# Designing a nanobody against a DUF7574 domain-containing protein

Target, a DUF7574 domain-containing protein: MNELSELETYNWATNQRLRLPGTEDWIEVAKLGDQGGYEWTDFNAYYSPSARRYFWHGDGGCSCNSWSDGLGSADDLQNGGRADLLRAWEEFAKEHTYSIGVTGYLDGVSTIKKFKEPK

Starting nanobody, numbered sequentially along the chain: QVQLQESGGGLVQAGESLRLSCAASGGTDSLRLMGWFRQAPGKEREFVASINVRSGYAYAMDFVKGRFTISRDNSKNTLYLQMNSLKPEDTAVYYCAAAEIIRSIRRASRYDYWGQGTQVTVSS

Predicted starting complex, target first:
């Protein structure tokens, strides 16, 4: 069972970690990049059956920060169709060539293309 | 066309408070993130805190946690930094910054718009 714990963010006003609003029906499409360690480069993509749209966010950092820093709701992630997601992945991979090589890029393309949208 | 104008800096004694303001004007509808950076003499510009423009969620560095509070008045497009219990090491030029995309919120290079800066000097 996959939990999307990366979609939790810290709400300073309440001192609580809360699931990003609007992500309740999201299904994981891809978790790409090196995903962890002291230095990380993460590109995560999701599909919302109710919106019939893909959502994604790519970022990089170290153990001192997290992928979801700054996000407050689903609307803060980039979104669109599968073609838009593929273009975004390409741009992210180009920006992070030392972390994501040609093999990593192609693996990500395959993962996104293989995703089957629920009916 | 987004313009940012800081105010509220000055000279204070250690332990005192200051409130910085940043008025945003121009095409501000596209902004998603606003924040504060600071630069002490001889140092690189350093992230202090930021706030998600739409949600109001705030993020701050540990070295100012509990002392500084970031907030925003949506009706006036004005960002604030309340600085309490000021220390000499808080002496710096404080800059307001804004971005249209939320990404790498602690990196200055990801912010599209910058103010001119306001000097904060904390004497011991």
């Amino acid at each position: 069972m996959n939990e999307l714990s990366e979609l939790e963010t810290y709400n300073w006003a309440t001192n609580q970690r809360l699931r990003l609003p609007g992500t309740e029906d999201w299904i994981e499409v891809a978790k790409l990049g090196d995903q962890g360690g002291y230095e990380w480069t993460d590109f995560n993509a999701y599909y919302s059956p109710s919106a019939r749209r893909y959502f994604w966010h790519g970022d990089g950092g170290c153990s001192c920060n997290s992928w979801s820093d700054g996000l407050g709701s689903a609307d803060d992630l980039q979104n669109g169709g599968r073609a838009d997601l593929l273009r975004a992945w390409e741009e992210f991979a180009k920006e992070h060539t030392y972390s994501i090589g040609v093999t990593g890029y192609l693996d990500g393309v395959s993962t996104i293309k293989k995703f089957k949208e629920p009916k | 066309q987004v313009q940012l104008q800081e105010s509220g800096g000055g000279l204070v004694q250690a332990g005192e408070s200051l409130r910085l303001s940043c008025a945003a004007s121009g095409g501000t509808d596209s902004l998603r993130l606003m924040g504060w950076f600071r630069q002490a003499p001889g140092k690189e510009r350093e992230f202090v805190a930021s706030i998600n423009v739409r949600s109001g969620y705030a993020y701050a560095m540990d070295f100012v946690k509990g002392r500084f509070t970031i907030s925003r008045d949506n009706s006036k497009n004005t960002l604030y930094l309340q600085m309490n219990s000021l220390k000499p090491e808080d002496t710096a030029v404080y800059y307001c910054a804004a971005a249209e995309i939320i990404r790498s919120i602690r990196r200055a290079s990801r912010y599209d718009y910058w103010g001119q800066g306001t000097q904060v000097t904390v004497s011991s």

Every structure here, and every verdict on whether binding rises, falls or holds, is computed rather than measured.

## 1. What does R32→T do in the nanobody's CDR1?

Prediction: Computed binding goes down sharply, and the starting design remains the incumbent, the best so far. R32 forms a salt bridge with target D76 and a hydrogen bond to the backbone of target D75. The variant has no reliable pose, possibly because threonine is too short and lacks the positive charge that suits this acidic spot.

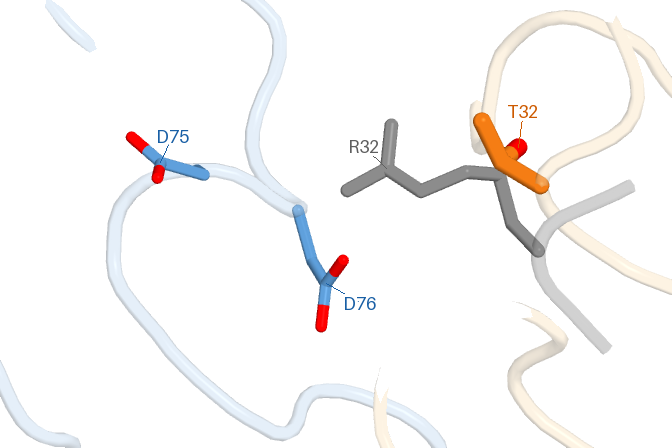
R32→T beside target D75 and D76, with the old side chain gray, the new one orange and target residues blue. Dashes in these pictures mark polar contacts in a single prediction; only those that persist from model to model count as bonds in the text.

## 2. How does S55→D fare in CDR2?

Prediction: It is computed to be very unfavorable and is dropped. S55 only grazes target G72, and with aspartate the complex cannot be modelled with confidence. So faint a contact does not explain the loss, though a new negative charge may be repelled by nearby target aspartates.

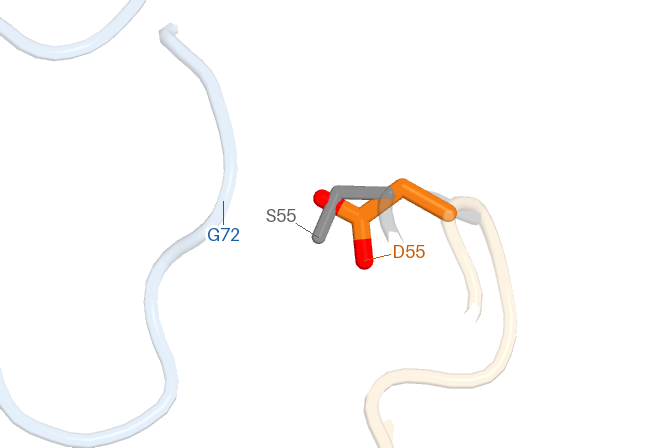
S55→D with target G72.

## 3. What follows from R106→Y in CDR3?

Prediction: The variant is predicted to bind better and becomes the incumbent. Arginine rests against target N65. Tyrosine keeps that contact and also lies against target D69, forming a hydrogen bond to it. A bulky, uncharged side chain may fit this surface better than a flexible, charged one.

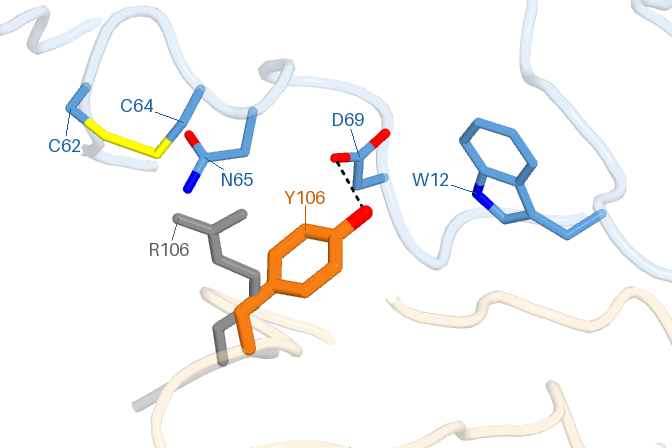
R106→Y among target W12, C62, C64, N65 and D69.

## 4. What is the effect of S104→G in CDR3?

Prediction: Computed binding holds about level, so the incumbent stays. Serine bonds to target D59 through both its backbone and its hydroxyl, while glycine keeps only the backbone hydrogen bond. Nanobody R107 gains a salt bridge with that aspartate, which may compensate, and nanobody Y59 loses its hydrogen bond to target T9.

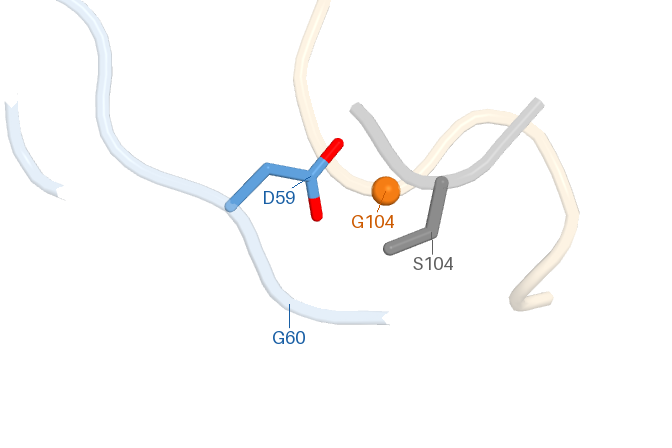
S104→G next to target D59 and G60.

## 5. How does R32→K + Y59→W, in CDR1 and CDR2, compare?

Prediction: The pair is predicted to boost binding, and both replacements enter the incumbent. K32 retains the hydrogen bond to the target's D75 backbone but not the salt bridge with D76. W59 covers target D69 and G70 as tyrosine does, but gives up the hydrogen bond to T9 and the packing against W12. Nanobody K65 also leaves target W12.

These losses do not explain the gain. Tryptophan's broad ring may suit the exposed backbone at target G70, but neither replacement can be credited separately.

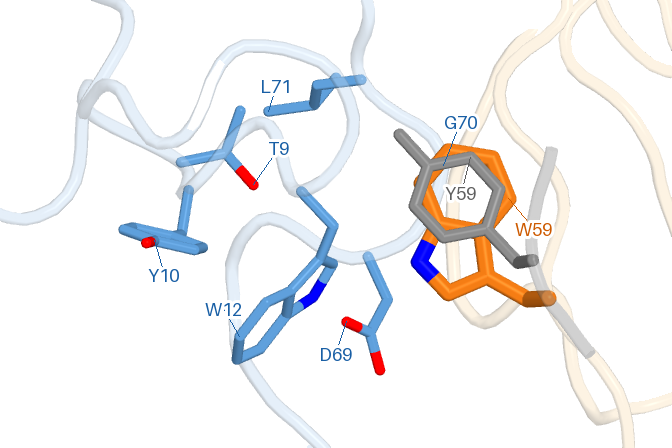
Y59→W with target T9, Y10, W12, D69, G70 and L71.

## 6. Where does I105→A, in CDR3, lead?

Prediction: Computed binding goes down steeply, and isoleucine is kept. I105 sits against target D69 and G70, whereas the alanine variant yields no dependable pose. Glycine leaves the target's backbone open to close packing, and a lone methyl group is probably too small to cover it.

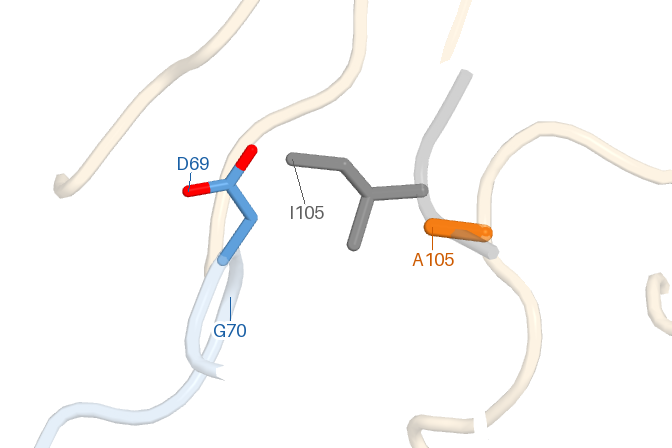
I105→A beside target D69 and G70.

## 7. What comes of R103→Y + Y106→T in CDR3?

Prediction: This variant is predicted to bind worse and is set aside. In the incumbent, R103 only brushes target H57, G58, D59 and E95. Y103 engages more closely, lying against G58 and D59 and hydrogen-bonding to H96. T106, however, makes no lasting contact, giving up tyrosine's hold on target N65 and D69.

Nanobody L33, S55 and Y57 gain packing with target G70, G72 and L18, respectively. The loss at 106 may outweigh these gains, although the pair cannot separate the two effects.

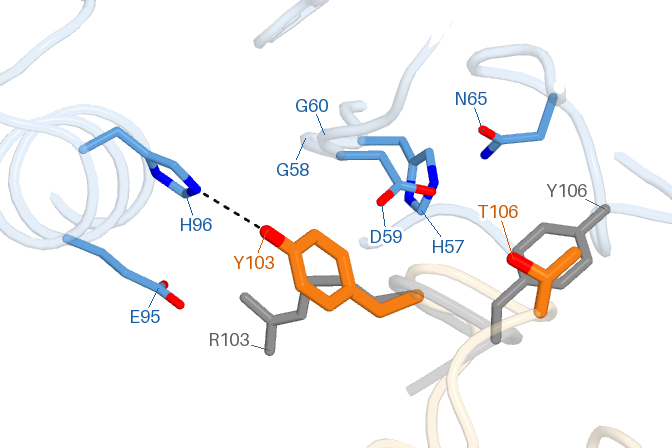
R103→Y + Y106→T with target H57, G58, D59, G60, N65, E95 and H96.

## 8. What happens with I102→L in CDR3?

Prediction: Computed binding is essentially unchanged, and the incumbent stands. Both side chains nestle against target G70, L71 and D76, suggesting that the branching pattern matters little. Elsewhere, nanobody S55 and Y57 gain packing with target G72, the backbone of nanobody A58 bonds to target N11, and nanobody K32 loses its hydrogen bond to target D75.

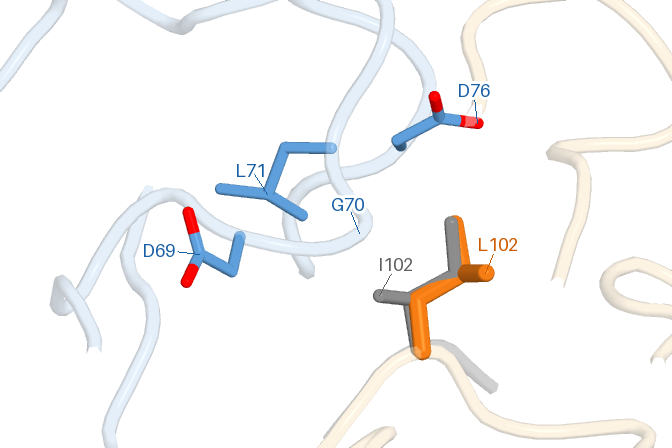
I102→L among target D69, G70, L71 and D76.

## 9. And I102→G at the same position?

Prediction: The replacement is predicted to diminish binding and is not adopted. Isoleucine's packing with target G70, L71 and D76 gives way to glancing contacts with H57, D69, G70 and L71. Nanobody K32 gains a salt bridge with target D76, and S55 settles against target G72. These apparently cannot make up for the missing hydrophobic side chain, and glycine may also loosen the loop.

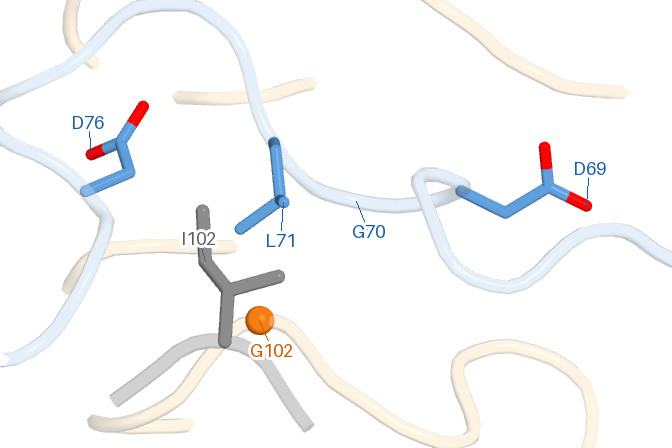
I102→G with target D69, G70, L71 and D76.

## 10. How does Y106→A affect the complex?

Prediction: Computed binding goes down, so tyrosine stays. Alanine loses the packing against target N65 and D69 and the hydrogen bond to D69, with no persistent contact in their place. Nanobody Y57 does gain contact with target G72. As a single replacement, this variant supports the idea that position 106 needs enough bulk to reach the target.

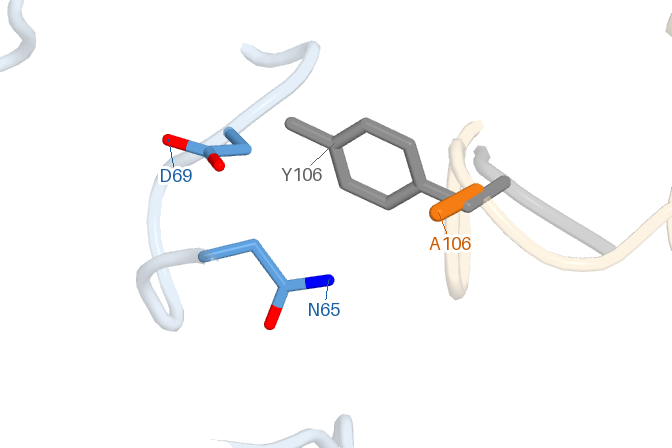
Y106→A near target N65 and D69.

## 11. What does Y57→R do in CDR2?

Prediction: It is computed to be roughly neutral, leaving the incumbent in place. Tyrosine leans on target T9, while arginine forms hydrogen bonds to T9 and the backbone of Y10. Polar groups must shed water to make such bonds, which may be why trading packing for them brings no clear gain.

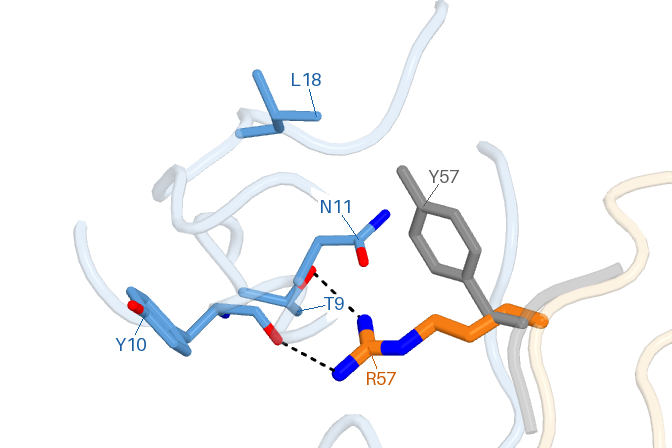
Y57→R with target T9, Y10, N11 and L18.

## 12. How does I105→H + R110→Y fare in CDR3?

Prediction: The combination is computed to be unfavorable, and neither replacement is kept. H105 still lies against target D69 and G70. At 110, the salt bridge with target E95 becomes a hydrogen bond from uncharged tyrosine.

The rest of the loop also changes partners. Nanobody S104 loses its backbone bond to target D59, Y106 lets go of target D69, and Y106 and R107 bond to the target's G60 backbone. The lost charge pair, the rearranged loop or both could be responsible.

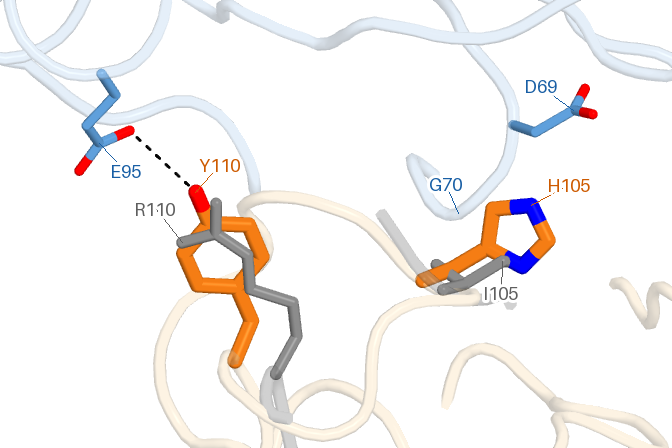
I105→H + R110→Y with target D69, G70 and E95.

## 13. What follows from Y57→L in CDR2?

Prediction: Computed binding goes up, making this variant the incumbent. The contact moves along a target strand, from T9 with tyrosine to N11 with leucine. A compact nonpolar side chain may settle here more comfortably than tyrosine or arginine, though the exchange of contacts alone does not establish why.

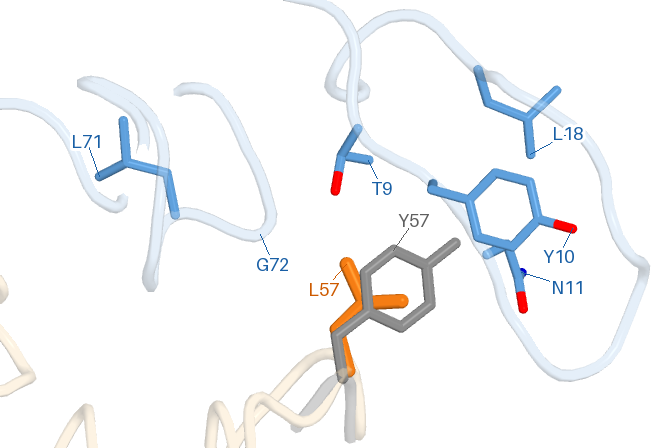
Y57→L among target T9, Y10, N11, L18, L71 and G72.

## 14. What comes of A58→I + I102→V, in CDR2 and CDR3?

Prediction: Computed binding barely moves, and the pair is not carried forward. Nanobody position 58 only skims target W12 as either alanine or isoleucine, so the added bulk finds little to press against. V102 preserves isoleucine's packing with target G70, L71 and D76, while nanobody K32 gains a salt bridge with D76.

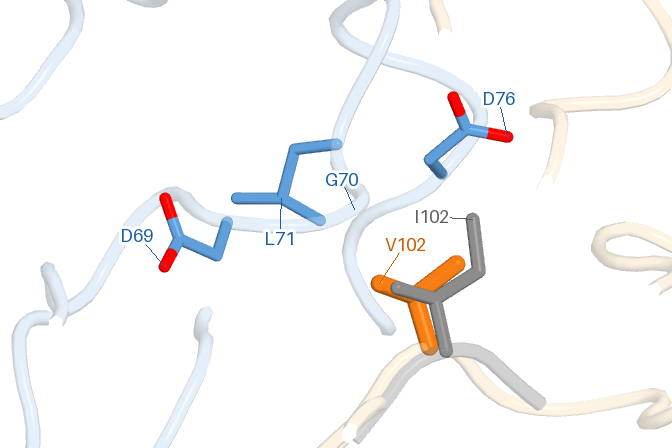
I102→V beside target D69, G70, L71 and D76.

## 15. Where does N52→E + R103→N, in CDR2 and CDR3, lead?

Prediction: The variant is predicted to bind far worse and is discarded. N52 hydrogen-bonds to target D76 and the G70 backbone. In the current incumbent, R103 is well engaged too: it forms a salt bridge with target E95, rests against F92, and bonds to H96 and the G58 backbone.

No trustworthy pose emerges for the variant. Glutamate at 52 would put a negative charge beside target D76, and asparagine at 103 lacks arginine's reach and charge. Either could account for the drop.

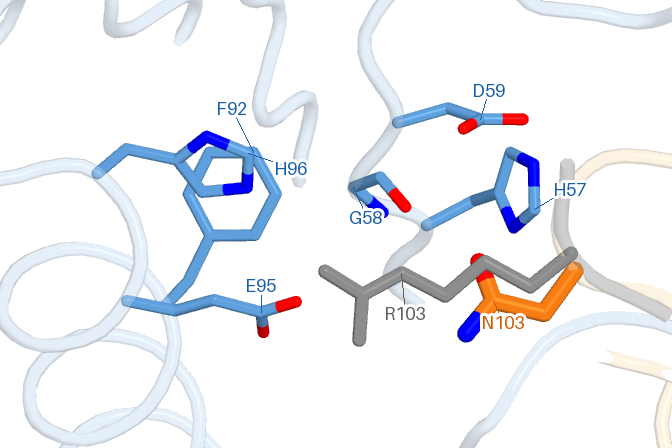
R103→N, with the variant laid onto the earlier design's pose, near target H57, G58, D59, F92, E95 and H96.

## 16. What does I102→V do by itself?

Prediction: Computed binding stays about the same, and the incumbent keeps isoleucine. Valine again reaches target G70, L71 and D76, and nanobody K32 again gains the salt bridge with D76. Alongside the leucine and glycine results, this suggests that the site wants a branched hydrophobic side chain but tolerates small differences in size.

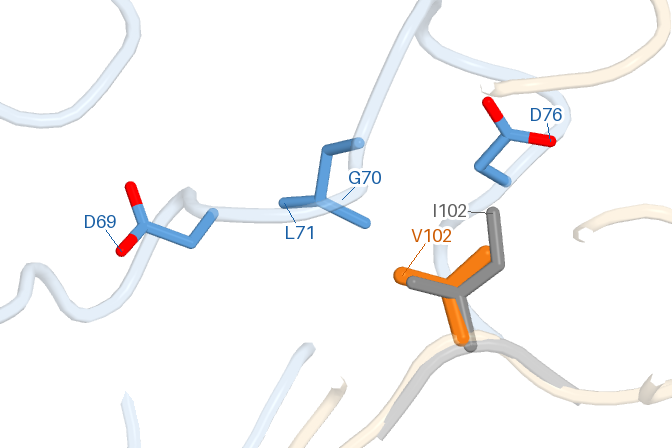
I102→V with target D69, G70, L71 and D76.

## 17. What is the effect of Y106→L?

Prediction: The replacement is computed to be about neutral and is not adopted. Leucine keeps the packing against target N65 but loses both contacts with D69. Nanobody I101 gains packing with target Q78, the I102 backbone bonds to target H57, and R107 bonds to the target's G60 backbone. Meanwhile, nanobody R103 loses its contacts with target G58, F92 and E95.

Tyrosine's hydrogen bond thus seems dispensable when a sizeable, uncharged side chain remains, though the other shifts may mask its value.

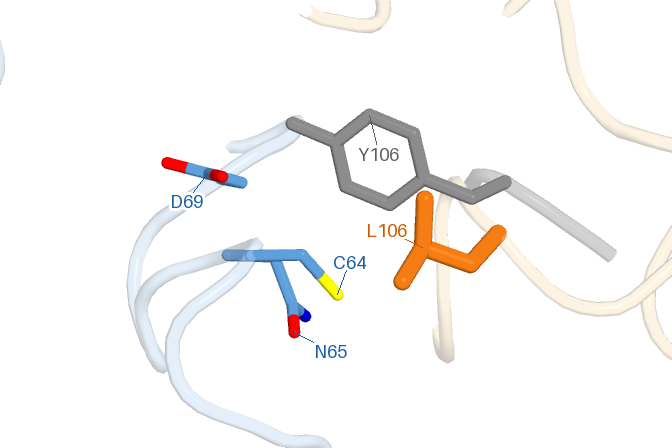
Y106→L beside target C64, N65 and D69.

## Which design is best overall?

Variant 13, carrying R32→K + Y57→L + Y59→W + R106→Y, is predicted to bind far better than the starting design. Its interface is modelled with moderate confidence.

Final sequence: QVQLQESGGGLVQAGESLRLSCAASGGTDSLKLMGWFRQAPGKEREFVASINVRSGLAWAMDFVKGRFTISRDNSKNTLYLQMNSLKPEDTAVYYCAAAEIIRSIYRASRYDYWGQGTQVTVSS

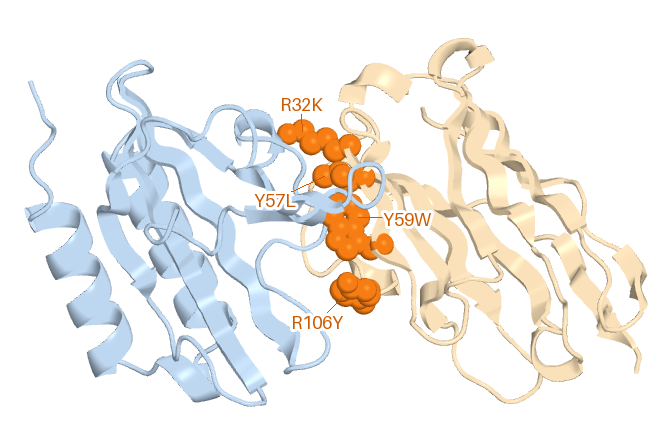
The whole final complex, with the target pale blue, the nanobody pale orange and the side chains that differ from the start as orange spheres.

## What does this target want from a binder?

The predictions favor substantial side chains packed over the target's D69–G70–L71 loop. Nanobody position 102 takes isoleucine, leucine or valine, 105 does well with isoleucine, and 106 with tyrosine or leucine against target N65. Tryptophan at 59 also covers this loop, although its gain is shared with lysine at 32. Nearby, leucine is the best residue tried at 57, against target N11.

Around this packing, the predictions favor positive charges and hydrogen-bond donors facing the target's acidic residues. Nanobody position 32 accepts lysine or arginine near target D75 and D76, R54 pairs with D75, and N52 bonds to D76 and G70. Nanobody R103 and R110 meet target E95. The support for N52, R103 and R110 comes only from modelled contacts and paired replacements, and R54 is untested. Nanobody position 104 bonds to target D59 but can spare its hydroxyl.

The predictions argue against stripping nanobody positions 102, 105 or 106 down to glycine or alanine, shortening 32 to threonine, and placing an acidic side chain at 55 or, less certainly, at 52.